# Side-chain swaps in a nanobody against an eotaxin-like protein

The starting design is a 116-residue nanobody (VHH) that sits against an eotaxin-like protein from the flatfish group Pleuronectoidei. Every structure and binding effect here is inferred by computation, and none has been observed in an experiment.

Target sequence, possibly one domain of the protein: MLCTLLLAPGPVDPNILYVIEMCGGVHAEVVVDCCLSTTDKFFPLIRIESYKLQEAGQGCDISATVFITKTEKTVCIVHPTEENKKTKWVQTHIEYLEKKKKKAEKSS

Starting nanobody: EVKLVESGGGLVQPGGSLRLSCAASGSFSSFYSVGWYRQTPGKQRDLVADIYFHGEIFYGDSVKGRFTISRDNTKNTVYLQMNSLKPEDTAVYYCYGGDTLFRSYWGQGTQVTVSS

The two are predicted to dock like this:
Amino acid sequence: MLCTLLLAPGPVDPNILYVIEMCGGVHAEVVVDCCLSTTDKFFPLIRIESYKLQEAGQGCDISATVFITKTEKTVCIVHPTEENKKTKWVQTHIEYLEKKKKKAEKSS
Amino acid sequence: EVKLVESGGGLVQPGGSLRLSCAASGSFSSFYSVGWYRQTPGKQRDLVADIYFHGEIFYGDSVKGRFTISRDNTKNTVYLQMNSLKPEDTAVYYCYGGDTLFRSYWGQGTQVTVSS
């Protein structure tokens, strides 16, 4: 079975291109400009609407935890690691957002 | 329903100190985070200090080193010790709590005014 890669402009900003793979593996569409750098500076949970993960080698050059604010801005944060306790808050925020997402899906 | 009640605000000279208290009608041990935010007119509420359930404490950059957050679990009270106060610290200070059921609780706010 032949795989097809599609490169399409985004529905909100046509200058943002997406890669969609159409074969036995489904490539989820990511609707965010790539983070070019990250910080480990704490960002309060109350301002965060959602998150996504950016991984190096999957269309972007670096890995980042991308928080999306309630005002539709992006905040580029390091991935949490066990060795860097300064980043524990990142994992804690992700867990909270995942639980909130699952509660909303169950209610619908 | 948990209610949060702030106290300890007031007028203070620059360089002075105040201690804010926030008492909860229920246990803080069920909260994901508890802390303080502040607001000046026309702006959104800014982080002052937060305690997360694992014990991690985070401060806003402008207050780090001057303010100290603490809590007393036996009294269900969180405190904010504010030292070396500046006119820029003038704001309404809100107690905040978020629980593990994704509910947010805000106090009514207490005014802090730093002025000669």
């Amino acid at each position: 079975m032949l795989c097809t890669l599609l490169l399409a402009p985004g529905p909100v900003d046509p200058n943002i291109l997406y890669v969609i793979e159409m074969c036995g593996g489904v490539h989820a569409e990511v609707v965010v400009d790539c983070c070019l750098s990250t910080t480990d500076k704490f960002f309060p949970l109350i301002r965060i609407e959602s998150y996504k993960l950016q991984e190096a080698g999957q269309g972007c050059d670096i890995s980042a935890t991308v928080f999306i604010t309630k005002t539709e801005k992006t905040v580029c944060i390091v991935h949490p690691t066990e060795e860097n306790k300064k980043t524990k808050w990142v994992q804690t925020h992700i867990e909270y957002l995942e639980k909130k997402k699952k509660k909303a899906e169950k209610s619908s | 329903e948990v209610k949060l009640v702030e106290s300890g605000g007031g007028l203070v000279q620059p360089g002075g100190s105040l201690r804010l208290s926030c008492a909860a009608s229920g246990s803080f041990s069920s909260f994901y985070s508890v802390g303080w935010y502040r607001q000046t007119p026309g702006k959104q509420r800014d982080l002052v200090a937060d305690i997360y359930f694992h014990g991690e404490i985070f401060y806003g950059d402008s207050v780090k080193g001057r303010f100290t957050i603490s809590r007393d679990n036996t009294k269900n009270t969180v405190y904010l010790q504010m030292n070396s106060l500046k006119p820029e610290d003038t704001a309404v200070y809100y107690c905040y709590g978020g629980d593990t059921l994704f509910r947010s609780y805000w106090g009514q706010g207490t005014q802090v005014t730093v002025s000669s």

Numbering is sequential along each chain rather than by an antibody scheme.

The nanobody's three variable loops, CDR1 to CDR3, meet a helical stretch of the target that includes W89, T92, H93, Y96 and K103. Its framework covers the target's F42, P44, I46 and R47, and framework residues D46 and D61 form salt bridges with target R47 and K41, respectively.

Each variant makes one swap in the baseline, the best design so far, and replaces that baseline only if it ranks higher.

## CDR2 and CDR3 along the target's helix

The nanobody's E56, in CDR2, lies against target K88. What does E56L do?

Prediction: Computed binding goes down, and the variant cannot be placed on the target with confidence. Leucine removes a negative charge beside a lysine, which may cost a favorable attraction.

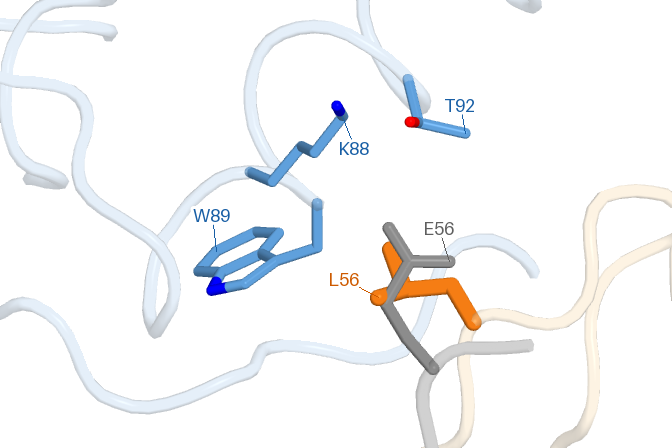
E56L beside target K88, W89 and T92, with the old side chain in gray, the new one in orange and target residues in blue. These views use one predicted model apiece and draw its polar contacts as dashes; the text follows the consensus of the predictions, so the two can differ.

In CDR3, F102 rests among the target's Y96, K99, K100 and K103. How does F102Q fare?

Prediction: Predicted affinity falls sharply, and no reliable pose emerges. A phenyl ring can lie against both a tyrosine and the hydrocarbon stems of lysines, and a polar amide is probably a poor substitute.

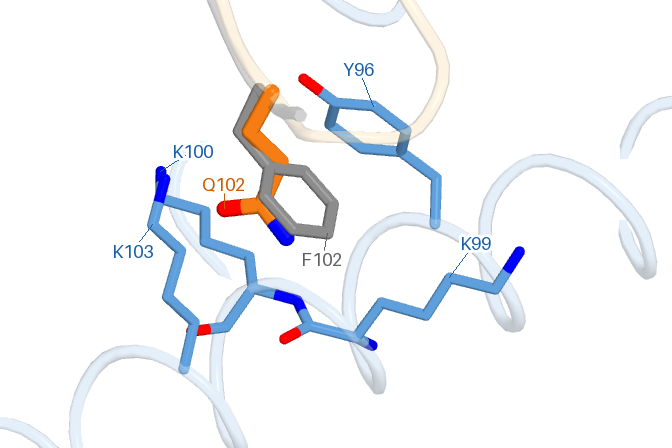
F102Q with target Y96, K99, K100 and K103.

F102E puts a negative charge at the same site, where the ring touches target Y96 and the lysines. What follows?

Prediction: This is a large predicted loss, with the binding arrangement left uncertain. Glutamate could in principle pair with a lysine, but exposed salt bridges often contribute little and may not repay the lost ring.

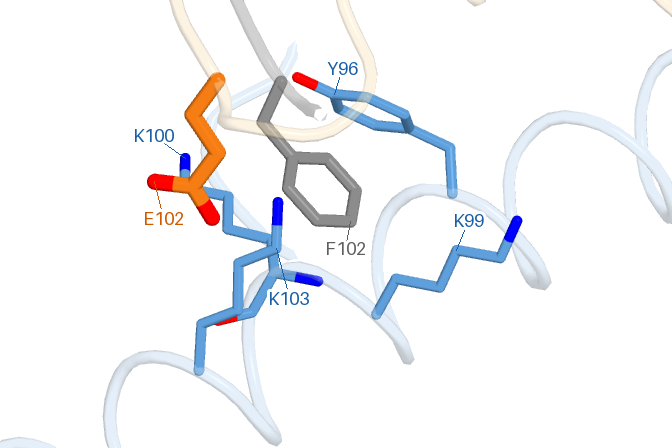
F102E with target Y96, K99, K100 and K103.

The nanobody's F58, in CDR2, contacts target F42 and W89. What is the effect of F58I?

Prediction: The swap is predicted to destabilize the complex severely, and the pose is unresolved. Isoleucine is hydrophobic, but it is shorter and branched, and likely cannot match a flat ring against these aromatic neighbors.

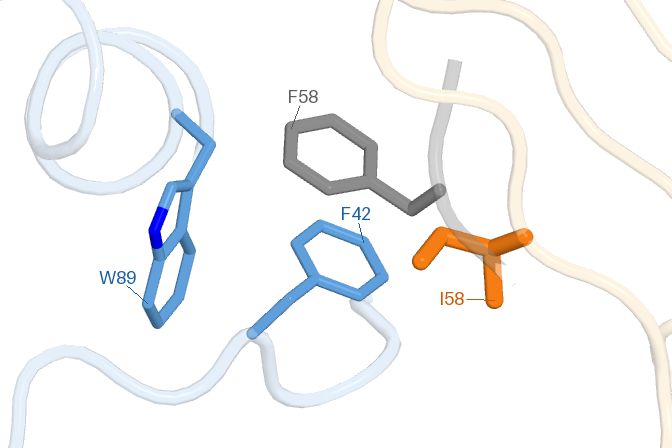
F58I with target F42 and W89.

## Aromatic contacts across the three loops

Y32, in CDR1, lies against target L45, T92 and Y96 and hydrogen-bonds to the backbone of T92. What happens with Y32K?

Prediction: Computed binding drops steeply, with no trustworthy placement. Lysine gives up the ring and hydroxyl and brings a charge into a partly nonpolar site, any of which could contribute.

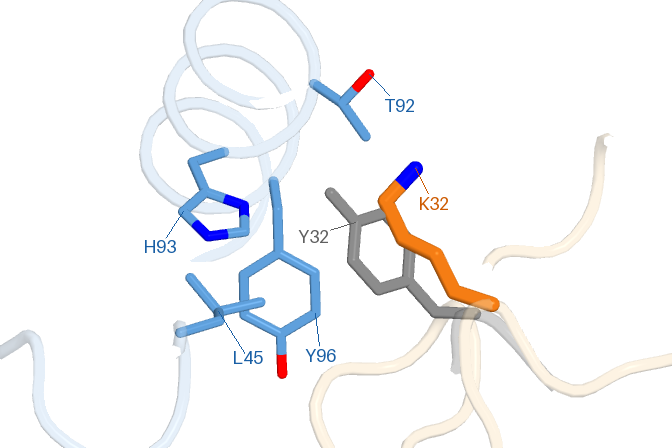
Y32K laid onto the earlier design's pose, with target L45, T92, H93 and Y96.

F102G removes the CDR3 side chain that meets target Y96, K99, K100 and K103. How does it compare with the baseline?

Prediction: It is inferior by the score, and its pose is doubtful. Losing the ring is the likely cost. The loss is smaller than with glutamine or glutamate, a difference the contacts do not explain.

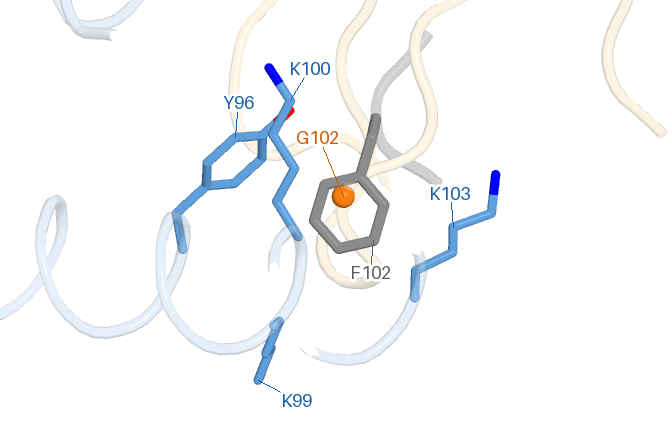
F102G with target Y96, K99, K100 and K103.

Y32R places arginine where the nanobody's tyrosine meets target L45, T92 and Y96. What is expected?

Prediction: A large predicted loss follows, without a dependable model of the complex. Arginine has a flat end and can donate hydrogen bonds, but its charge and flexibility probably suit this site less than a rigid ring does.

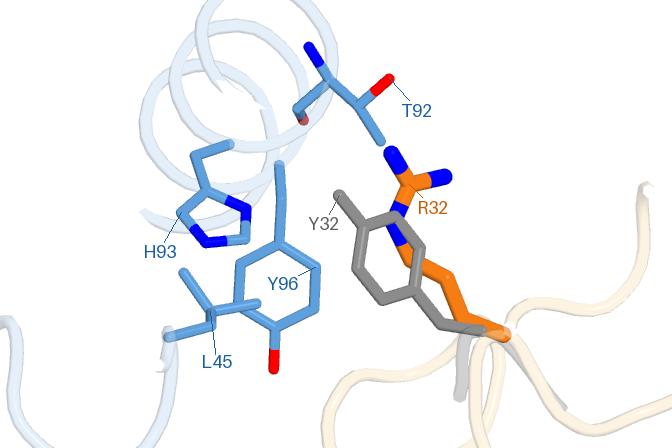
Y32R laid onto the earlier design's pose, with target L45, T92, H93 and Y96.

Back in CDR2, what does F58N do at the contact with target F42 and W89?

Prediction: Predicted affinity falls a long way, and the nanobody's position is unclear. Small, polar asparagine presumably offers these aromatic residues too little nonpolar surface.

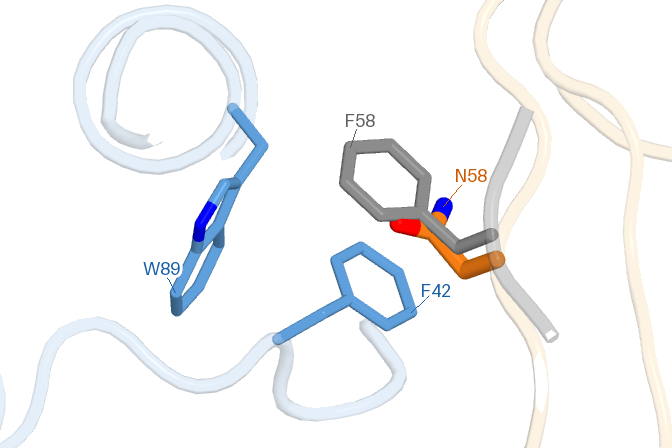
F58N with target F42 and W89.

F102L keeps a hydrophobic CDR3 side chain next to target Y96, K99, K100 and K103. What is the result?

Prediction: The variant is far inferior by the score and yields no convincing pose. Hydrophobicity alone seems insufficient, which points to the ring's broad face or its attraction to the lysines' positive charges.

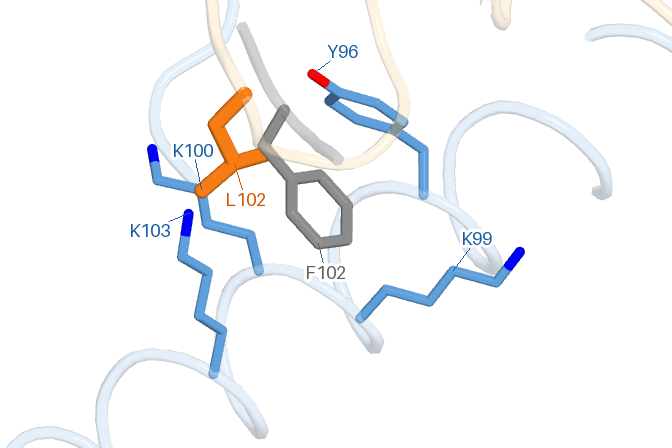
F102L with target Y96, K99, K100 and K103.

F58Y adds a hydroxyl to the CDR2 ring that touches target F42 and W89. How does computed binding respond?

Prediction: It stays about level, and the baseline keeps F58. Tyrosine retains both contacts and adds a hydrogen bond to the backbone of target W89. The shared ring probably does the work, while the new bond may only offset the hydroxyl's lost bonds to water.

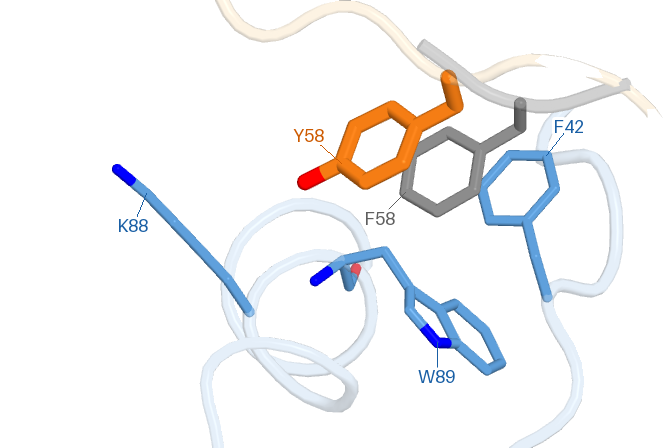
F58Y with target F42, K88 and W89.

Y32S puts serine in place of the CDR1 tyrosine that touches target L45, T92 and Y96. Where does this variant stand?

Prediction: It is predicted to destabilize the complex greatly, and its placement is unreliable. Serine keeps a hydroxyl but likely lacks the reach to use it as tyrosine does. Since this swap adds no charge, the missing ring is the simplest explanation for the results at this position.

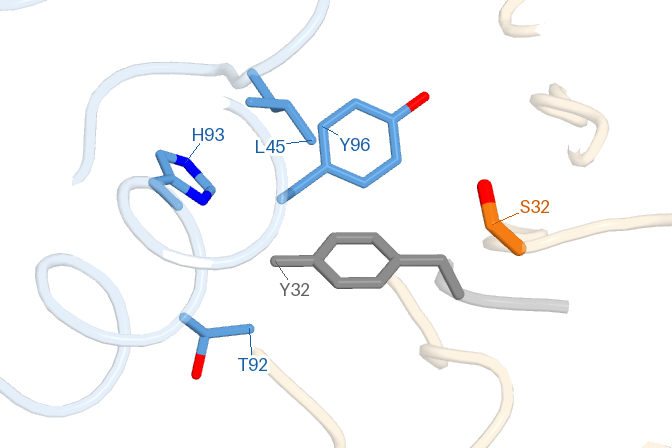
Y32S laid onto the earlier design's pose, with target L45, T92, H93 and Y96.

## The surface around target W89 and Y96

The nanobody's D99, in CDR3, only grazes target Y96. What does D99Y bring?

Prediction: Computed binding goes down heavily, and no pose can be trusted. So light a contact does not account for this. Aspartate may help shape the loop or complement the target's lysine-rich helix.

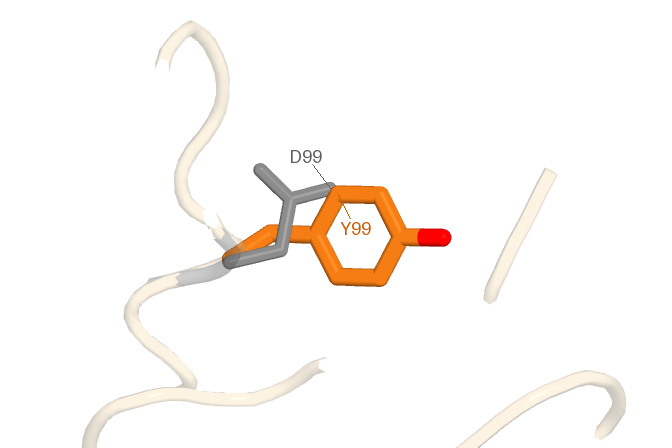
D99Y laid onto the earlier design's pose, with no target residue close enough to be drawn.

E56R reverses the charge of the CDR2 residue beside target K88. How does it fare?

Prediction: The predicted loss is large, and the arrangement of the complex is in doubt. Arginine may repel the lysine. That would fit the order at this position, with a negative side chain ahead of a neutral one and a positive one last.

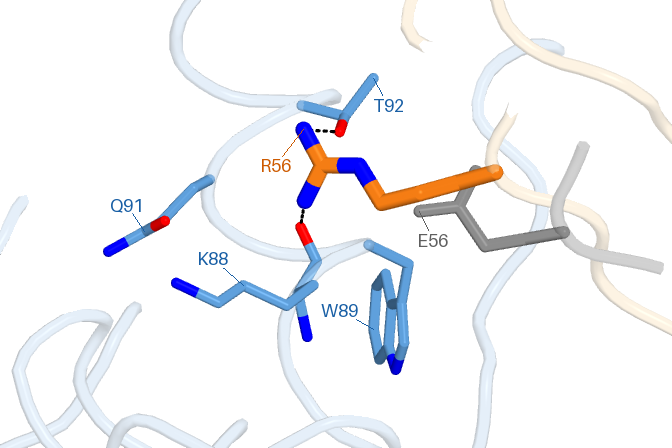
E56R with target K88, W89, Q91 and T92.

Y52, also in CDR2, contacts target F42 and H93. What does Y52L change?

Prediction: Predicted affinity rises, and this variant becomes the baseline. L52 keeps both contacts and also reaches target W89. The nanobody's Y32 now rests against target H93 and hydrogen-bonds to its side chain and backbone, while giving up the bond to T92. Framework Q44 loses touch with target R47. The smaller leucine may leave room for Y32 to settle against H93.

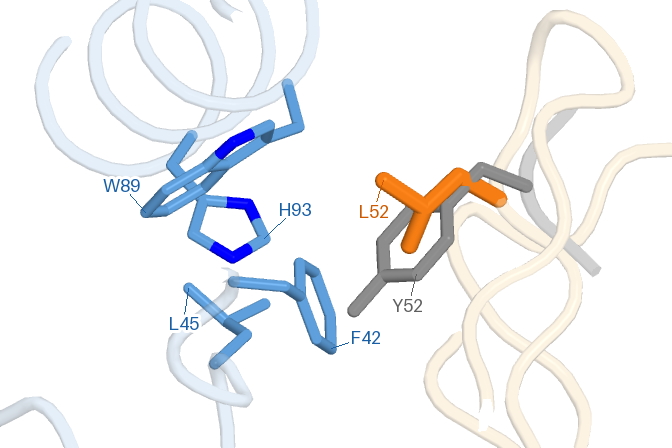
Y52L with target F42, L45, W89 and H93.

With L52 in place, F58W enlarges the CDR2 ring that meets target F42 and W89. What is the outcome?

Prediction: Computed binding goes down. W58 keeps both neighbors and adds target K86, while framework L47 makes contact with target P44. These added contacts do not explain the loss, though the larger ring may fit less comfortably than phenylalanine or tyrosine.

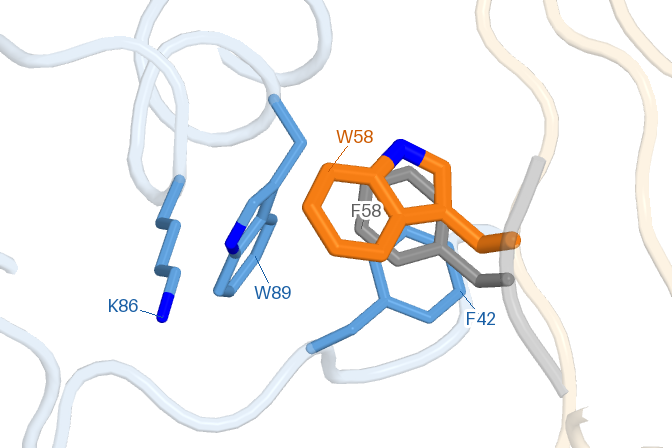
F58W with target F42, K86 and W89.

On the same baseline, what does F102I do where CDR3 meets target Y96, K99, K100 and K103?

Prediction: The variant is inferior by the score, with an uncertain pose. Like the other replacements here, isoleucine lacks an aromatic ring, which is the likely common cause.

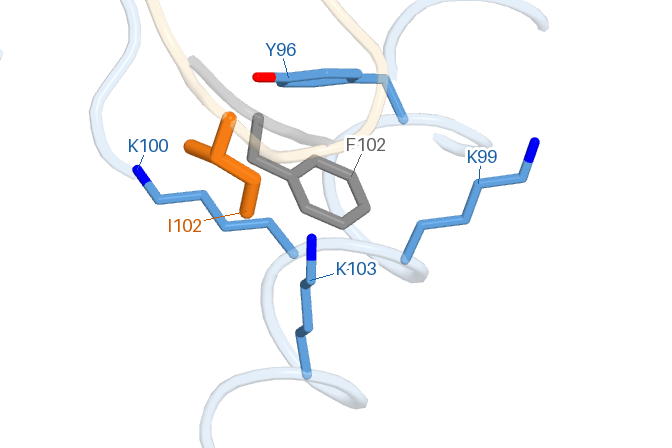
F102I with target Y96, K99, K100 and K103.

G98, in CDR3, has no side chain and makes no consistent contact with the target. What happens with G98V?

Prediction: The swap is predicted to stabilize the complex greatly, and it joins Y52L in the baseline. V98 nestles against target L45, I46 and Y96, probably filling a hydrophobic space that glycine leaves empty.

The surrounding contacts shift too. The nanobody's Y32 regains its bond to the backbone of target T92, framework Y37 trades target I46 for R47, and framework L47 touches target P44. Target R47 loses its salt bridge with the nanobody's D46 and its hydrogen bond to the backbone of R45, so the predicted gain does not depend on them.

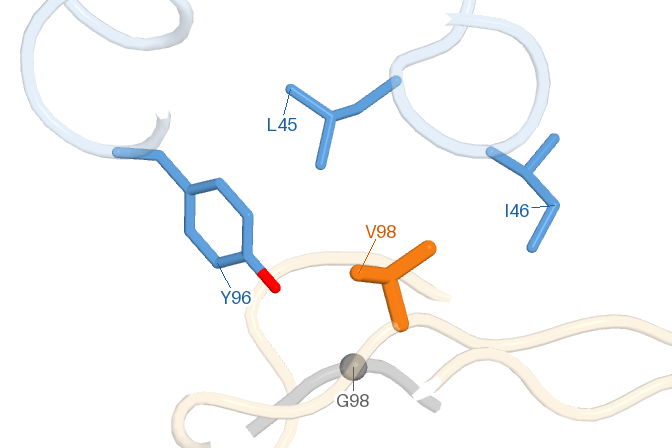
G98V with target L45, I46 and Y96.

In this baseline, F53 of CDR2 lies against target T92. What is the effect of F53T?

Prediction: Predicted affinity falls steeply. T53 only brushes target T92, and the nanobody's Y32 loses its packing and side-chain hydrogen bond with target H93. The nanobody's H54 picks up contact with T92, and L52 with W89 and H93, apparently without compensating. The F53 ring may both cover T92 and help hold Y32 in position.

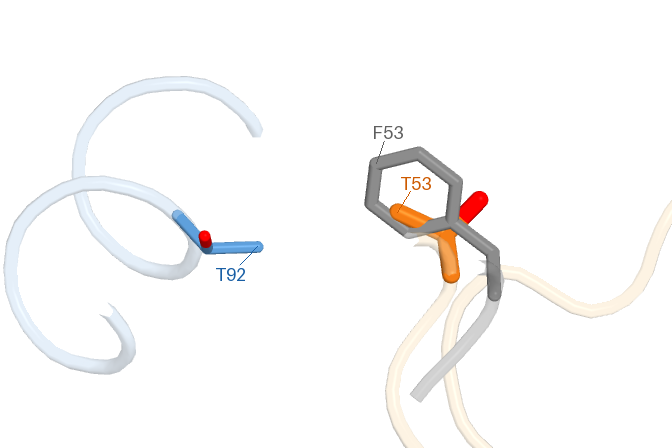
F53T with target T92.

F58L puts leucine where the CDR2 phenylalanine meets target F42 and W89. How does it compare with the baseline?

Prediction: It gives a large predicted loss. L58 still touches both residues, but the nanobody's Y32 loses target L45 and T92, including the T92 backbone bond, and contacts K99 instead. Framework Y37 returns to target I46, and the backbone of R45 bonds to target R47 again. This suggests that the ring at 58 helps set how the whole nanobody sits.

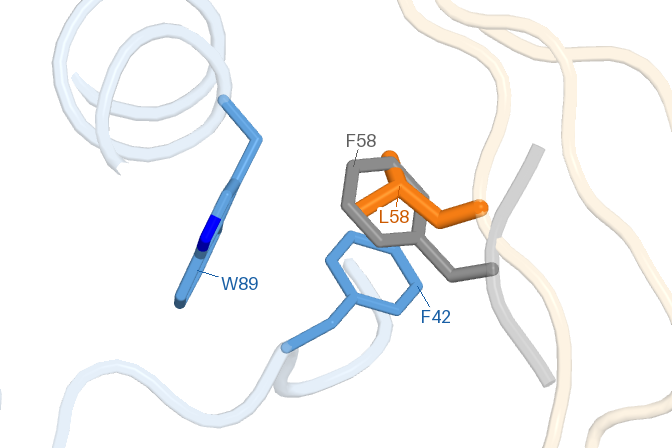
F58L with target F42 and W89.

## The whole interface

The best design overall carries Y52L and G98V. It is far superior to the start by the score, and its interface is modelled with confidence.

Final nanobody: EVKLVESGGGLVQPGGSLRLSCAASGSFSSFYSVGWYRQTPGKQRDLVADILFHGEIFYGDSVKGRFTISRDNTKNTVYLQMNSLKPEDTAVYYCYGVDTLFRSYWGQGTQVTVSS

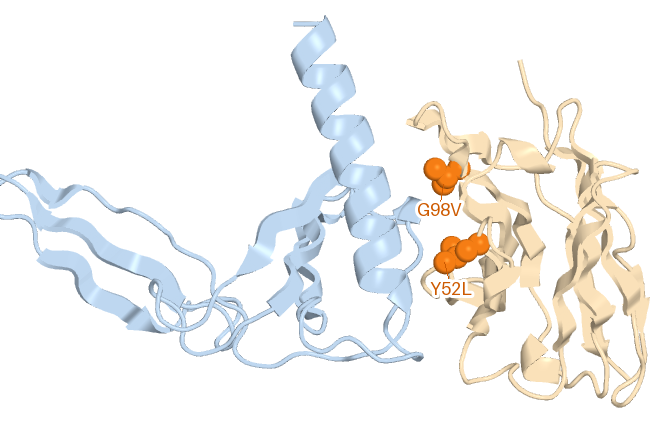
The final complex, with the target in pale blue, the nanobody in pale orange and the side chains that differ from the start as orange spheres.

For this target, the predictions favor aromatic side chains at the main contacts. Y32 meets the target's L45, T92, H93 and Y96 with both ring packing and hydrogen bonds, and F53 covers T92. F102 lies against target Y96 and the lysines K99, K100 and K103. Position 58, against target F42 and W89, does about equally well with phenylalanine or tyrosine and less well with tryptophan.

Aliphatic side chains are favored at 98, where valine meets the target's hydrophobic L45, I46 and Y96, and at 52, where leucine is preferred to tyrosine. L52 is not among the final model's steady contacts, so its benefit may be indirect. The framework completes the interface, with Y37 at target P44 and R47, L47 at F42 and P44, W106 at I46, and D61 paired with K41.

The predictions favor keeping the acidic E56 and D99. They argue against positive charge at 32 or 56, tyrosine at 99, and trading the rings at 32, 53, 58 or 102 for non-aromatic side chains.